The site on this target, an NlpC/P60 family protein from Micrococcales, poses a problem of mixed chemistry. It is built mostly of loops, in which aromatic and aliphatic side chains lie among acids and exposed backbone. A binder has to cover the greasy parts without leaving polar groups stripped of water and short of partners. All the structures and binding outcomes here come from computer prediction, and none has been measured in an assay.

The target sequence is: MVAPPNGNVVQTAIAFARSQLGKPYVLGGAGPNTWDCSGLTMKAYAYAGVYIGAHSVNDQYYTARNKGQLVSYGAKQAGDLIFWGSGPGDFYHVGIYIGNGQMIAAPTEGDVVKVQSVWGSPWSQVARPSA

The binder is a nanobody, and it starts as: QVQLVESGGGLVQAGGSLRLSCAASGATFSRLNMTWFRQAPGKEREFVAAVSSHGRGTTYLPSVKGRFTISRDNAKNTVYLQMSSLKPEDTAVYYCGGLSTNRVRDEEATDYWGQGTQVTVSS

Predicted complex (target, then binder):
Amino acid sequence: MVAPPNGNVVQTAIAFARSQLGKPYVLGGAGPNTWDCSGLTMKAYAYAGVYIGAHSVNDQYYTARNKGQLVSYGAKQAGDLIFWGSGPGDFYHVGIYIGNGQMIAAPTEGDVVKVQSVWGSPWSQVARPSA
Amino acid sequence: QVQLVESGGGLVQAGGSLRLSCAASGATFSRLNMTWFRQAPGKEREFVAAVSSHGRGTTYLPSVKGRFTISRDNAKNTVYLQMSSLKPEDTAVYYCGGLSTNRVRDEEATDYWGQGTQVTVSS
Repeated sequence: MVAPPNGNVVQTAIAFARSQLGKPYVLGGAGPNTWDCSGLTMKAYAYAGVYIGAHSVNDQYYTARNKGQLVSYGAKQAGDLIFWGSGPGDFYHVGIYIGNGQMIAAPTEGDVVKVQSVWGSPWSQVARPSA
Repeated sequence: QVQLVESGGGLVQAGGSLRLSCAASGATFSRLNMTWFRQAPGKEREFVAAVSSHGRGTTYLPSVKGRFTISRDNAKNTVYLQMSSLKPEDTAVYYCGGLSTNRVRDEEATDYWGQGTQVTVSS
């Protein structure tokens, strides 16, 4: 059973991510001026005082799994990390869910950190680092 | 264990083009971010270009952006560096690297290295 999210941690991480809106995606980016997907999630939660794993989508998934912080995708809540890929070891993207079907992410080369609808077919579990 | 083998280097005149290849063997190529570094005589190894494991993200050293293109073919376990508009200052040994984290510009974070291929650009 996964603990409930910590609202202060969630609000802080999301506020950090919102403050990065419009900044360019660059592979390897971990701030302050450029971001990639896992760099953004890593630093947003670090700002909130929470270690979520290294600058790697798969490590962030494994860190949550090792802490017992994975929940069903259908039970996602604001602050949860959403993953894309064919499974553990093969994830290629991560975003921060902000509710109402939306997320903040650094999506891909040529784009910027943005709020966008959750797209495609995310993995069947989300990570809840604030738990 | 992953082994990386570079090829495609050689001598070319300024303004010319070369395509470097890096073939991976062992396992798990599709899980690695791939990077190219280069080292000119008497200089430190410097980042050139990187491509994410699924091919969607790329990044380049500013002085090569617009002239070099990194790509990968996961079916062939191969990463490429297409080099165009070559200049004498591009002369170096080019090294292919692979890593599981997104720290693609960090030489020390690179988990696997090839032996390098020489590129020489004459004026």

Residues are numbered sequentially along each chain, not by an antibody scheme, and CDR1, CDR2 and CDR3 are the nanobody's three binding loops. A script chooses the mutations and applies them to the incumbent, the best design so far. The first incumbent is the starting design, which cannot be placed on the target with confidence.

Thr101His exchanges a small hydroxyl-bearing residue in CDR3, with no known contacts, for an imidazole ring. Can this variant out-bind the incumbent in the prediction? No, it falls short. Its placement is also uncertain, so there are no contacts to explain the loss, and the starting design stays.

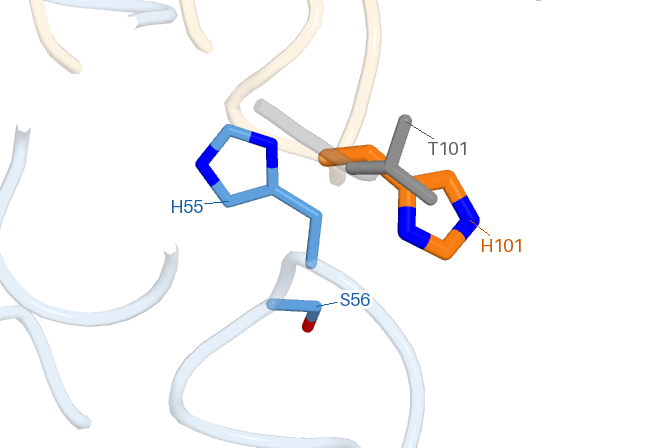
Thr101His beside the target's His55 and Ser56, with the old side chain in gray, the new one in orange and target residues in blue. Dashes in these pictures mark polar contacts in a single prediction; some don't hold up in repeat predictions, and the text doesn't count them.

Ser100Asp puts a negative charge into CDR3, at a serine with no established partner. Is this variant predicted to be a stronger binder than the incumbent? No, weaker. An extra carboxylate might be unwelcome near a site that has acids of its own, but without a dependable pose that is only a guess.

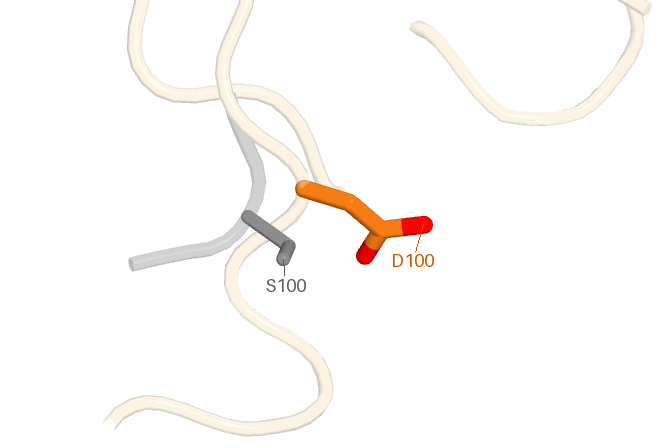
Ser100Asp, with the old binder laid onto the new pose and no target residue close enough to draw.

Arg31Thr shortens a CDR1 residue whose contacts are so far unknown and removes its positive charge. Does it sacrifice predicted binding strength? Yes, strength is lost. The variant has no settled position either, so the result only hints that the arginine is useful.

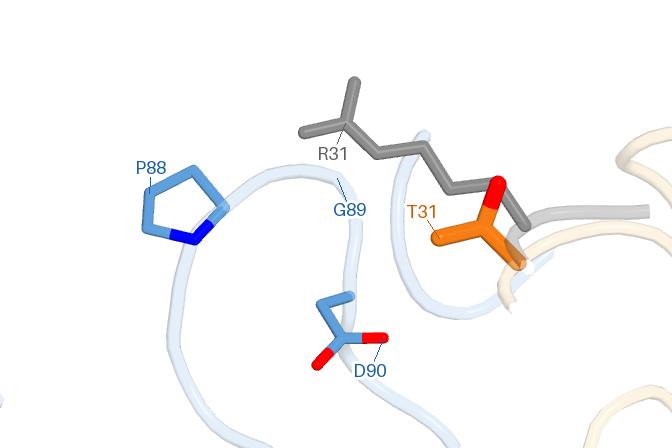
Arg31Thr near the target's Pro88, Gly89 and Asp90.

Val51Arg replaces a compact hydrophobic residue in CDR2, likewise without known contacts, with a long cationic one. Is modelled binding tightened or loosened? Seemingly neither. The pose remains unresolved, and a tie leaves the incumbent in place.

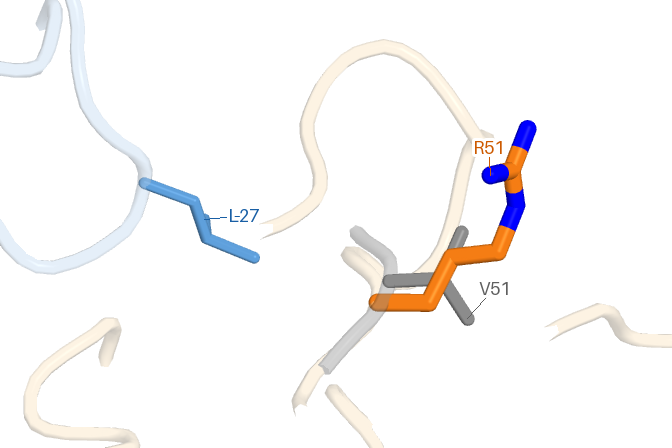
Val51Arg with the target's Leu27.

Ala50Lys, Ser52Ile and Arg56Leu together remodel CDR2 at three residues that have no assigned partners yet. Is the triple variant expected to out-bind the incumbent? No, it does worse. It still lacks a credible pose, and the loss cannot be pinned on any one of the mutations.

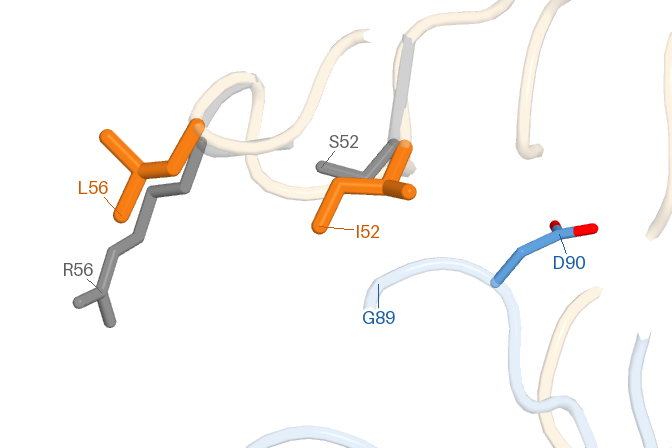
Arg56Leu and Ser52Ile, with the old binder laid onto the new pose, shown with the target's Gly89 and Asp90.

Gly57Ala adds a single methyl group to CDR2, at a glycine with no identifiable contact. Is this variant a stronger predicted binder than the incumbent? Yes, far stronger, and it becomes the new incumbent. The nanobody now has a confident pose, in which Ala57 rests against the target's Tyr25 and Leu27. The methyl probably supplies a small hydrophobic surface that suits those two side chains. Alanine also allows fewer backbone conformations than glycine, which may help hold the loop in a shape that fits.

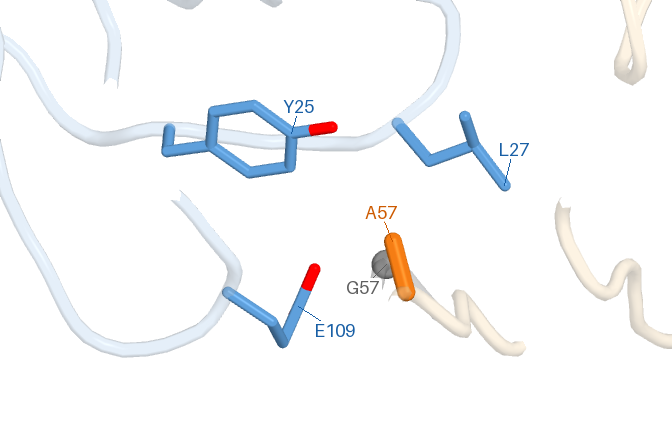
Gly57Ala with the target's Tyr25, Leu27 and Glu109.

Thr59Ser takes a methyl group from a CDR2 residue that lies against the target's Leu27. Does it give up binding strength in the model? Yes, it does, and threonine is kept. Ser59 still touches Leu27, so the contact itself survives. The likely difference is that serine covers less of the leucine, although threonine's branched side chain may also steady the local backbone.

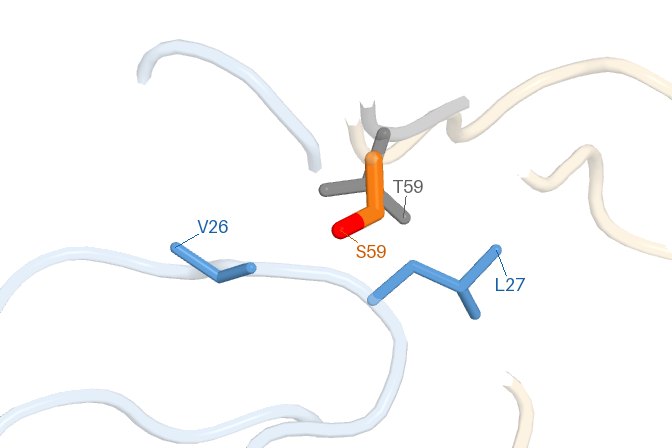
Thr59Ser beside the target's Val26 and Leu27.

Arg31Leu returns to the CDR1 arginine, which in the incumbent lies along the target's Gly89 and forms a salt bridge with Asp90. Is predicted binding tightened or loosened? Loosened, and by a wide margin. The variant no longer docks with confidence. Leucine offers hydrocarbon for packing but has nothing to pair with a carboxylate. Since threonine also lost ground here, the arginine's charge and reach probably both matter.

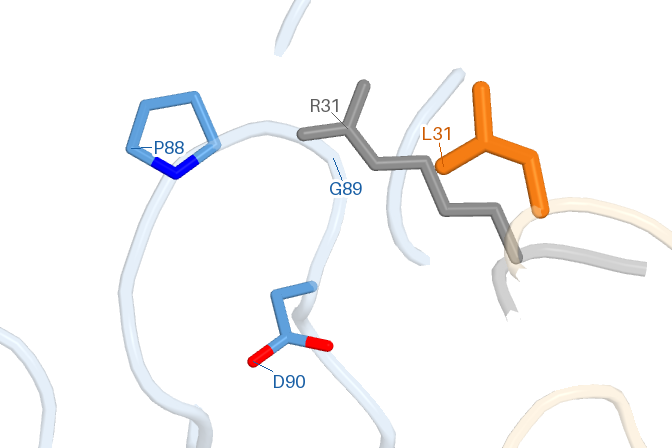
Arg31Leu with the target's Pro88, Gly89 and Asp90.

Val104Ile lengthens by one carbon a CDR3 side chain that touches the target's Leu27. Can the variant out-bind the incumbent, as computed? Yes, it can, and it takes over. Ile104 now sits against the target's Gly28, and the binder's neighboring Arg105 gains a hydrogen bond to the backbone of Leu27. A glycine leaves room for a partner to come close, and the longer side chain may exploit that. The gain could also come from a small shift of the loop that brings Arg105 into range.

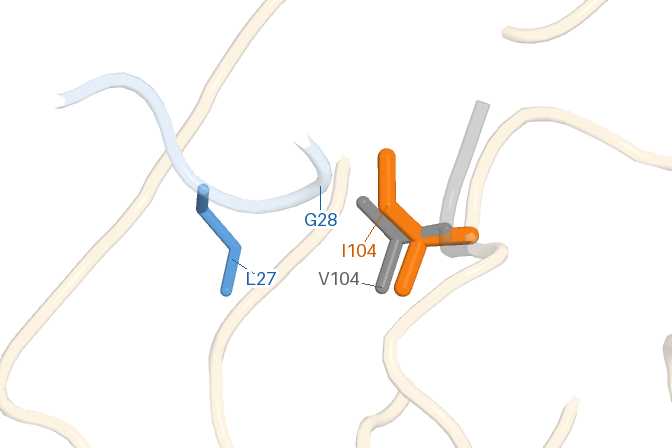
Val104Ile beside the target's Leu27 and Gly28.

Ser52Phe installs an aromatic ring in CDR2, where the serine nestles against the target's Leu27. Is this variant modelled as a stronger binder than the incumbent? No, much weaker, and its placement becomes unreliable. Phenylalanine and leucine are chemically compatible, so the trouble is probably space. A ring that cannot fit where serine sat would push the surrounding contacts apart.

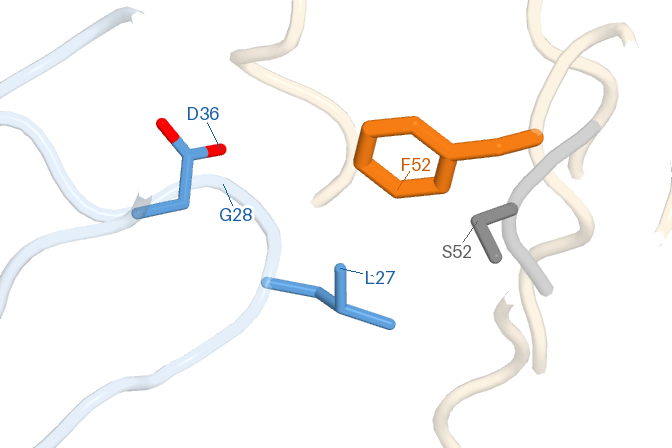
Ser52Phe with the target's Leu27, Gly28 and Asp36.

Ser52Gln puts a longer, flexible polar side chain at that same contact with Leu27. Does it sacrifice predicted strength? Yes, so serine stays. Gln52 keeps the Leu27 contact and adds a hydrogen bond to the backbone of the target's Tyr92, while the binder's His54 picks up a contact with Asp90. However, the backbone hydrogen bond from the binder's Thr58 to the target's Glu109 disappears. The loop seems to shift to make room for glutamine, and the new contacts apparently do not repay the cost.

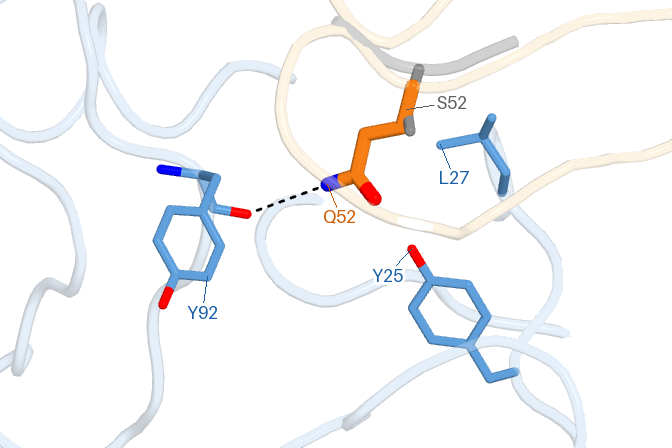
Ser52Gln with the target's Tyr25, Leu27 and Tyr92.

His54Gln, Thr58His and Arg103Ser arrive together. In CDR2, His54 leans on the target's Tyr92 and Thr58 bonds through its backbone to Glu109, while Arg103 in CDR3 only grazes the target's His55. Is computed binding tightened or loosened? Tightened, by the look of it, and all three mutations pass into the new incumbent. His58 keeps the backbone bond and adds a side-chain hydrogen bond to Glu109. Gln54 hardly reaches Tyr92, and Ser103 remains on the fringe of His55. The second bond to the acid is a plausible source of the gain, but no variant separates it from the other two changes.

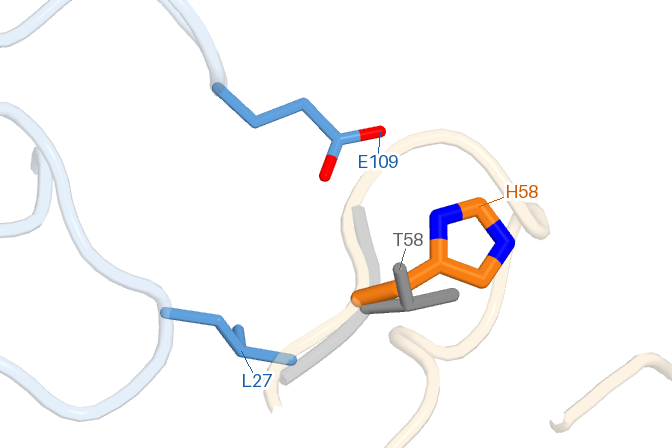
Thr58His with the target's Leu27 and Glu109.

Ser52Gly removes the side chain that the binder's serine sets against Leu27. Is this variant predicted to out-bind the incumbent? No, it falls far short. Gly52 makes only a glancing contact with the leucine, and it probably leaves both a gap and a floppier loop. With phenylalanine and glutamine also losing, the position appears to need a side chain that is present but small.

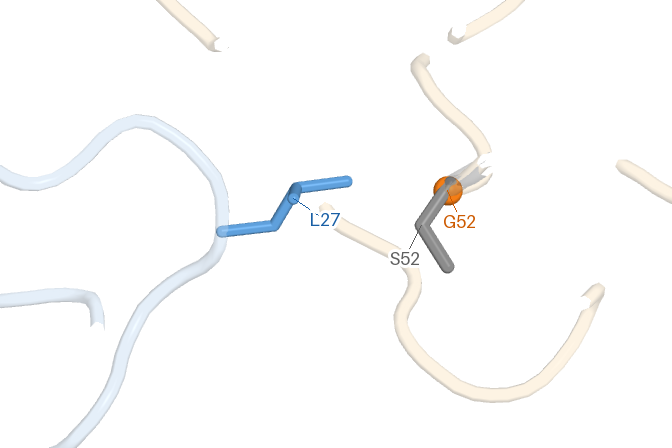
Ser52Gly beside the target's Leu27.

Ser103His places a ring in CDR3, where serine just brushes the target's His55. Is this variant a stronger binder than the incumbent in the model? No, far weaker. His103 does settle against His55, and the binder's His58 gains packing with Glu109, but its Ile104 loses touch with Gly28. These changes do not readily account for so large a drop. Length alone is an unlikely cause, since earlier incumbents carried arginine here, but a stiff ring near the backbone may disturb the loop.

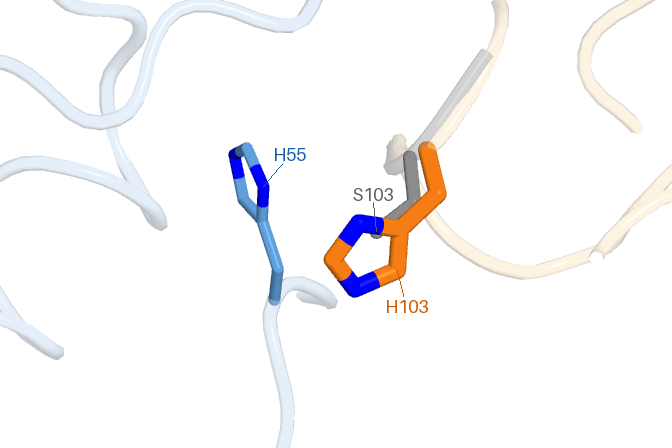
Ser103His beside the target's His55.

Ile104Val restores the original valine at a position where isoleucine now touches both Leu27 and Gly28 of the target. Does it sacrifice expected binding strength? No, strength is preserved, though a tie leaves isoleucine in the incumbent. Val104 keeps Leu27 and gives up Gly28, while the binder's His58 gains packing with Glu109. Isoleucine's earlier advantage may therefore depend on its surroundings, which have since changed at three positions. The Gly28 contact looks dispensable in this setting.

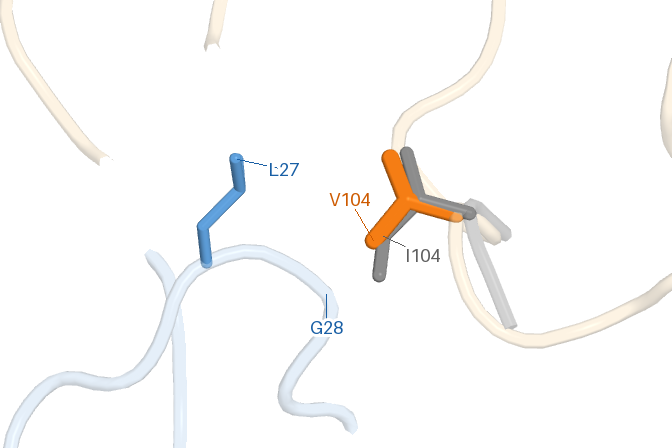
Ile104Val with the target's Leu27 and Gly28.

Ala57Pro, Ile104Phe and Arg105Pro alter CDR2 and CDR3 at once. Ala57 rests on the target's Tyr25 and Leu27, Ile104 meets Leu27 and Gly28, and Arg105 no longer holds a consistent contact. Is predicted binding tightened or loosened? Loosened greatly, and no trustworthy pose remains. Each proline removes a backbone NH and restricts its loop, while phenylalanine adds bulk at a close contact. Any of these could be responsible, and the variant cannot tell them apart.

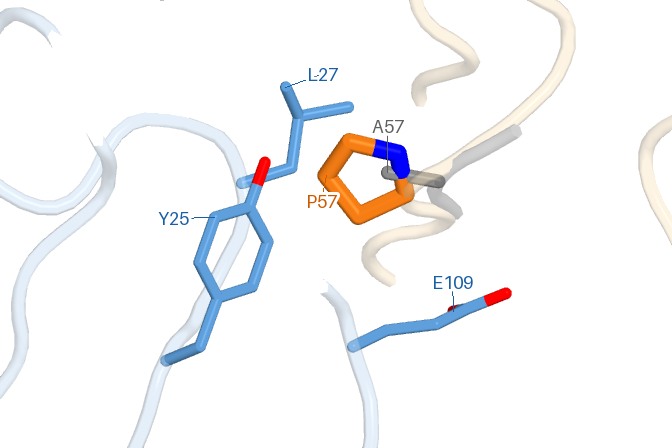
Ala57Pro, with the variant laid onto the earlier design's pose, beside the target's Tyr25, Leu27 and Glu109.

The best design overall carries His54Gln, Gly57Ala, Thr58His, Arg103Ser and Val104Ile. It has a confident interface and is predicted to bind far better than the starting design.

Its sequence is: QVQLVESGGGLVQAGGSLRLSCAASGATFSRLNMTWFRQAPGKEREFVAAVSSQGRAHTYLPSVKGRFTISRDNAKNTVYLQMSSLKPEDTAVYYCGGLSTNSIRDEEATDYWGQGTQVTVSS

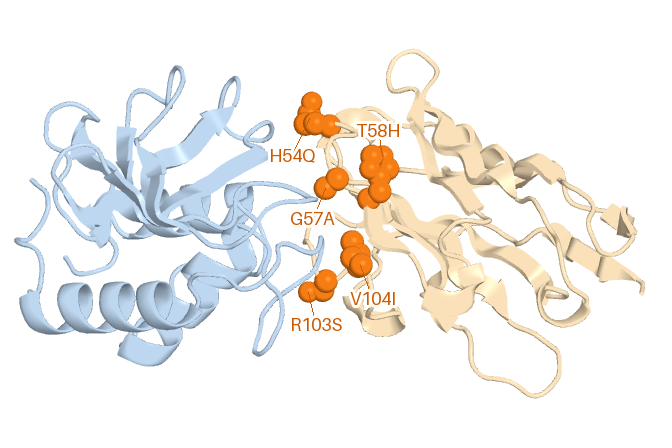
The final complex, with the target in pale blue, the binder in pale orange and side chains that differ from the start as orange spheres.

The predictions favor a binder that surrounds the target's Leu27 with closely fitting, modest side chains. Alanine at binder position 57, which also meets Tyr25, gives the clearest gain. Serine suits position 52, threonine is preferred to serine at 59, and either isoleucine or valine serves at 104 in the final setting.

Around that patch, the predictions favor polar partners for the target's acids. The binder's Arg31 pairs with Asp90 and bonds to the backbone of Gly89. His58 holds Glu109 through both backbone and side chain, although its benefit is never tested alone. Asn102, which no variant changes, bonds to Asp36 and to the backbone of the target's His55. The binder's Arg56 and Thr101 complete the interface by packing against Tyr92 and Ser56, respectively.

The changes to avoid, by these predictions, are replacing Arg31 with a shorter uncharged residue, enlarging or removing the side chain at 52, returning 57 to glycine, and putting histidine at 103. Prolines at 57 and 105 combined with phenylalanine at 104 are also strongly disfavored. On this site, a new contact appears to be worth having only if the loops can make it without disturbing the fit they already have.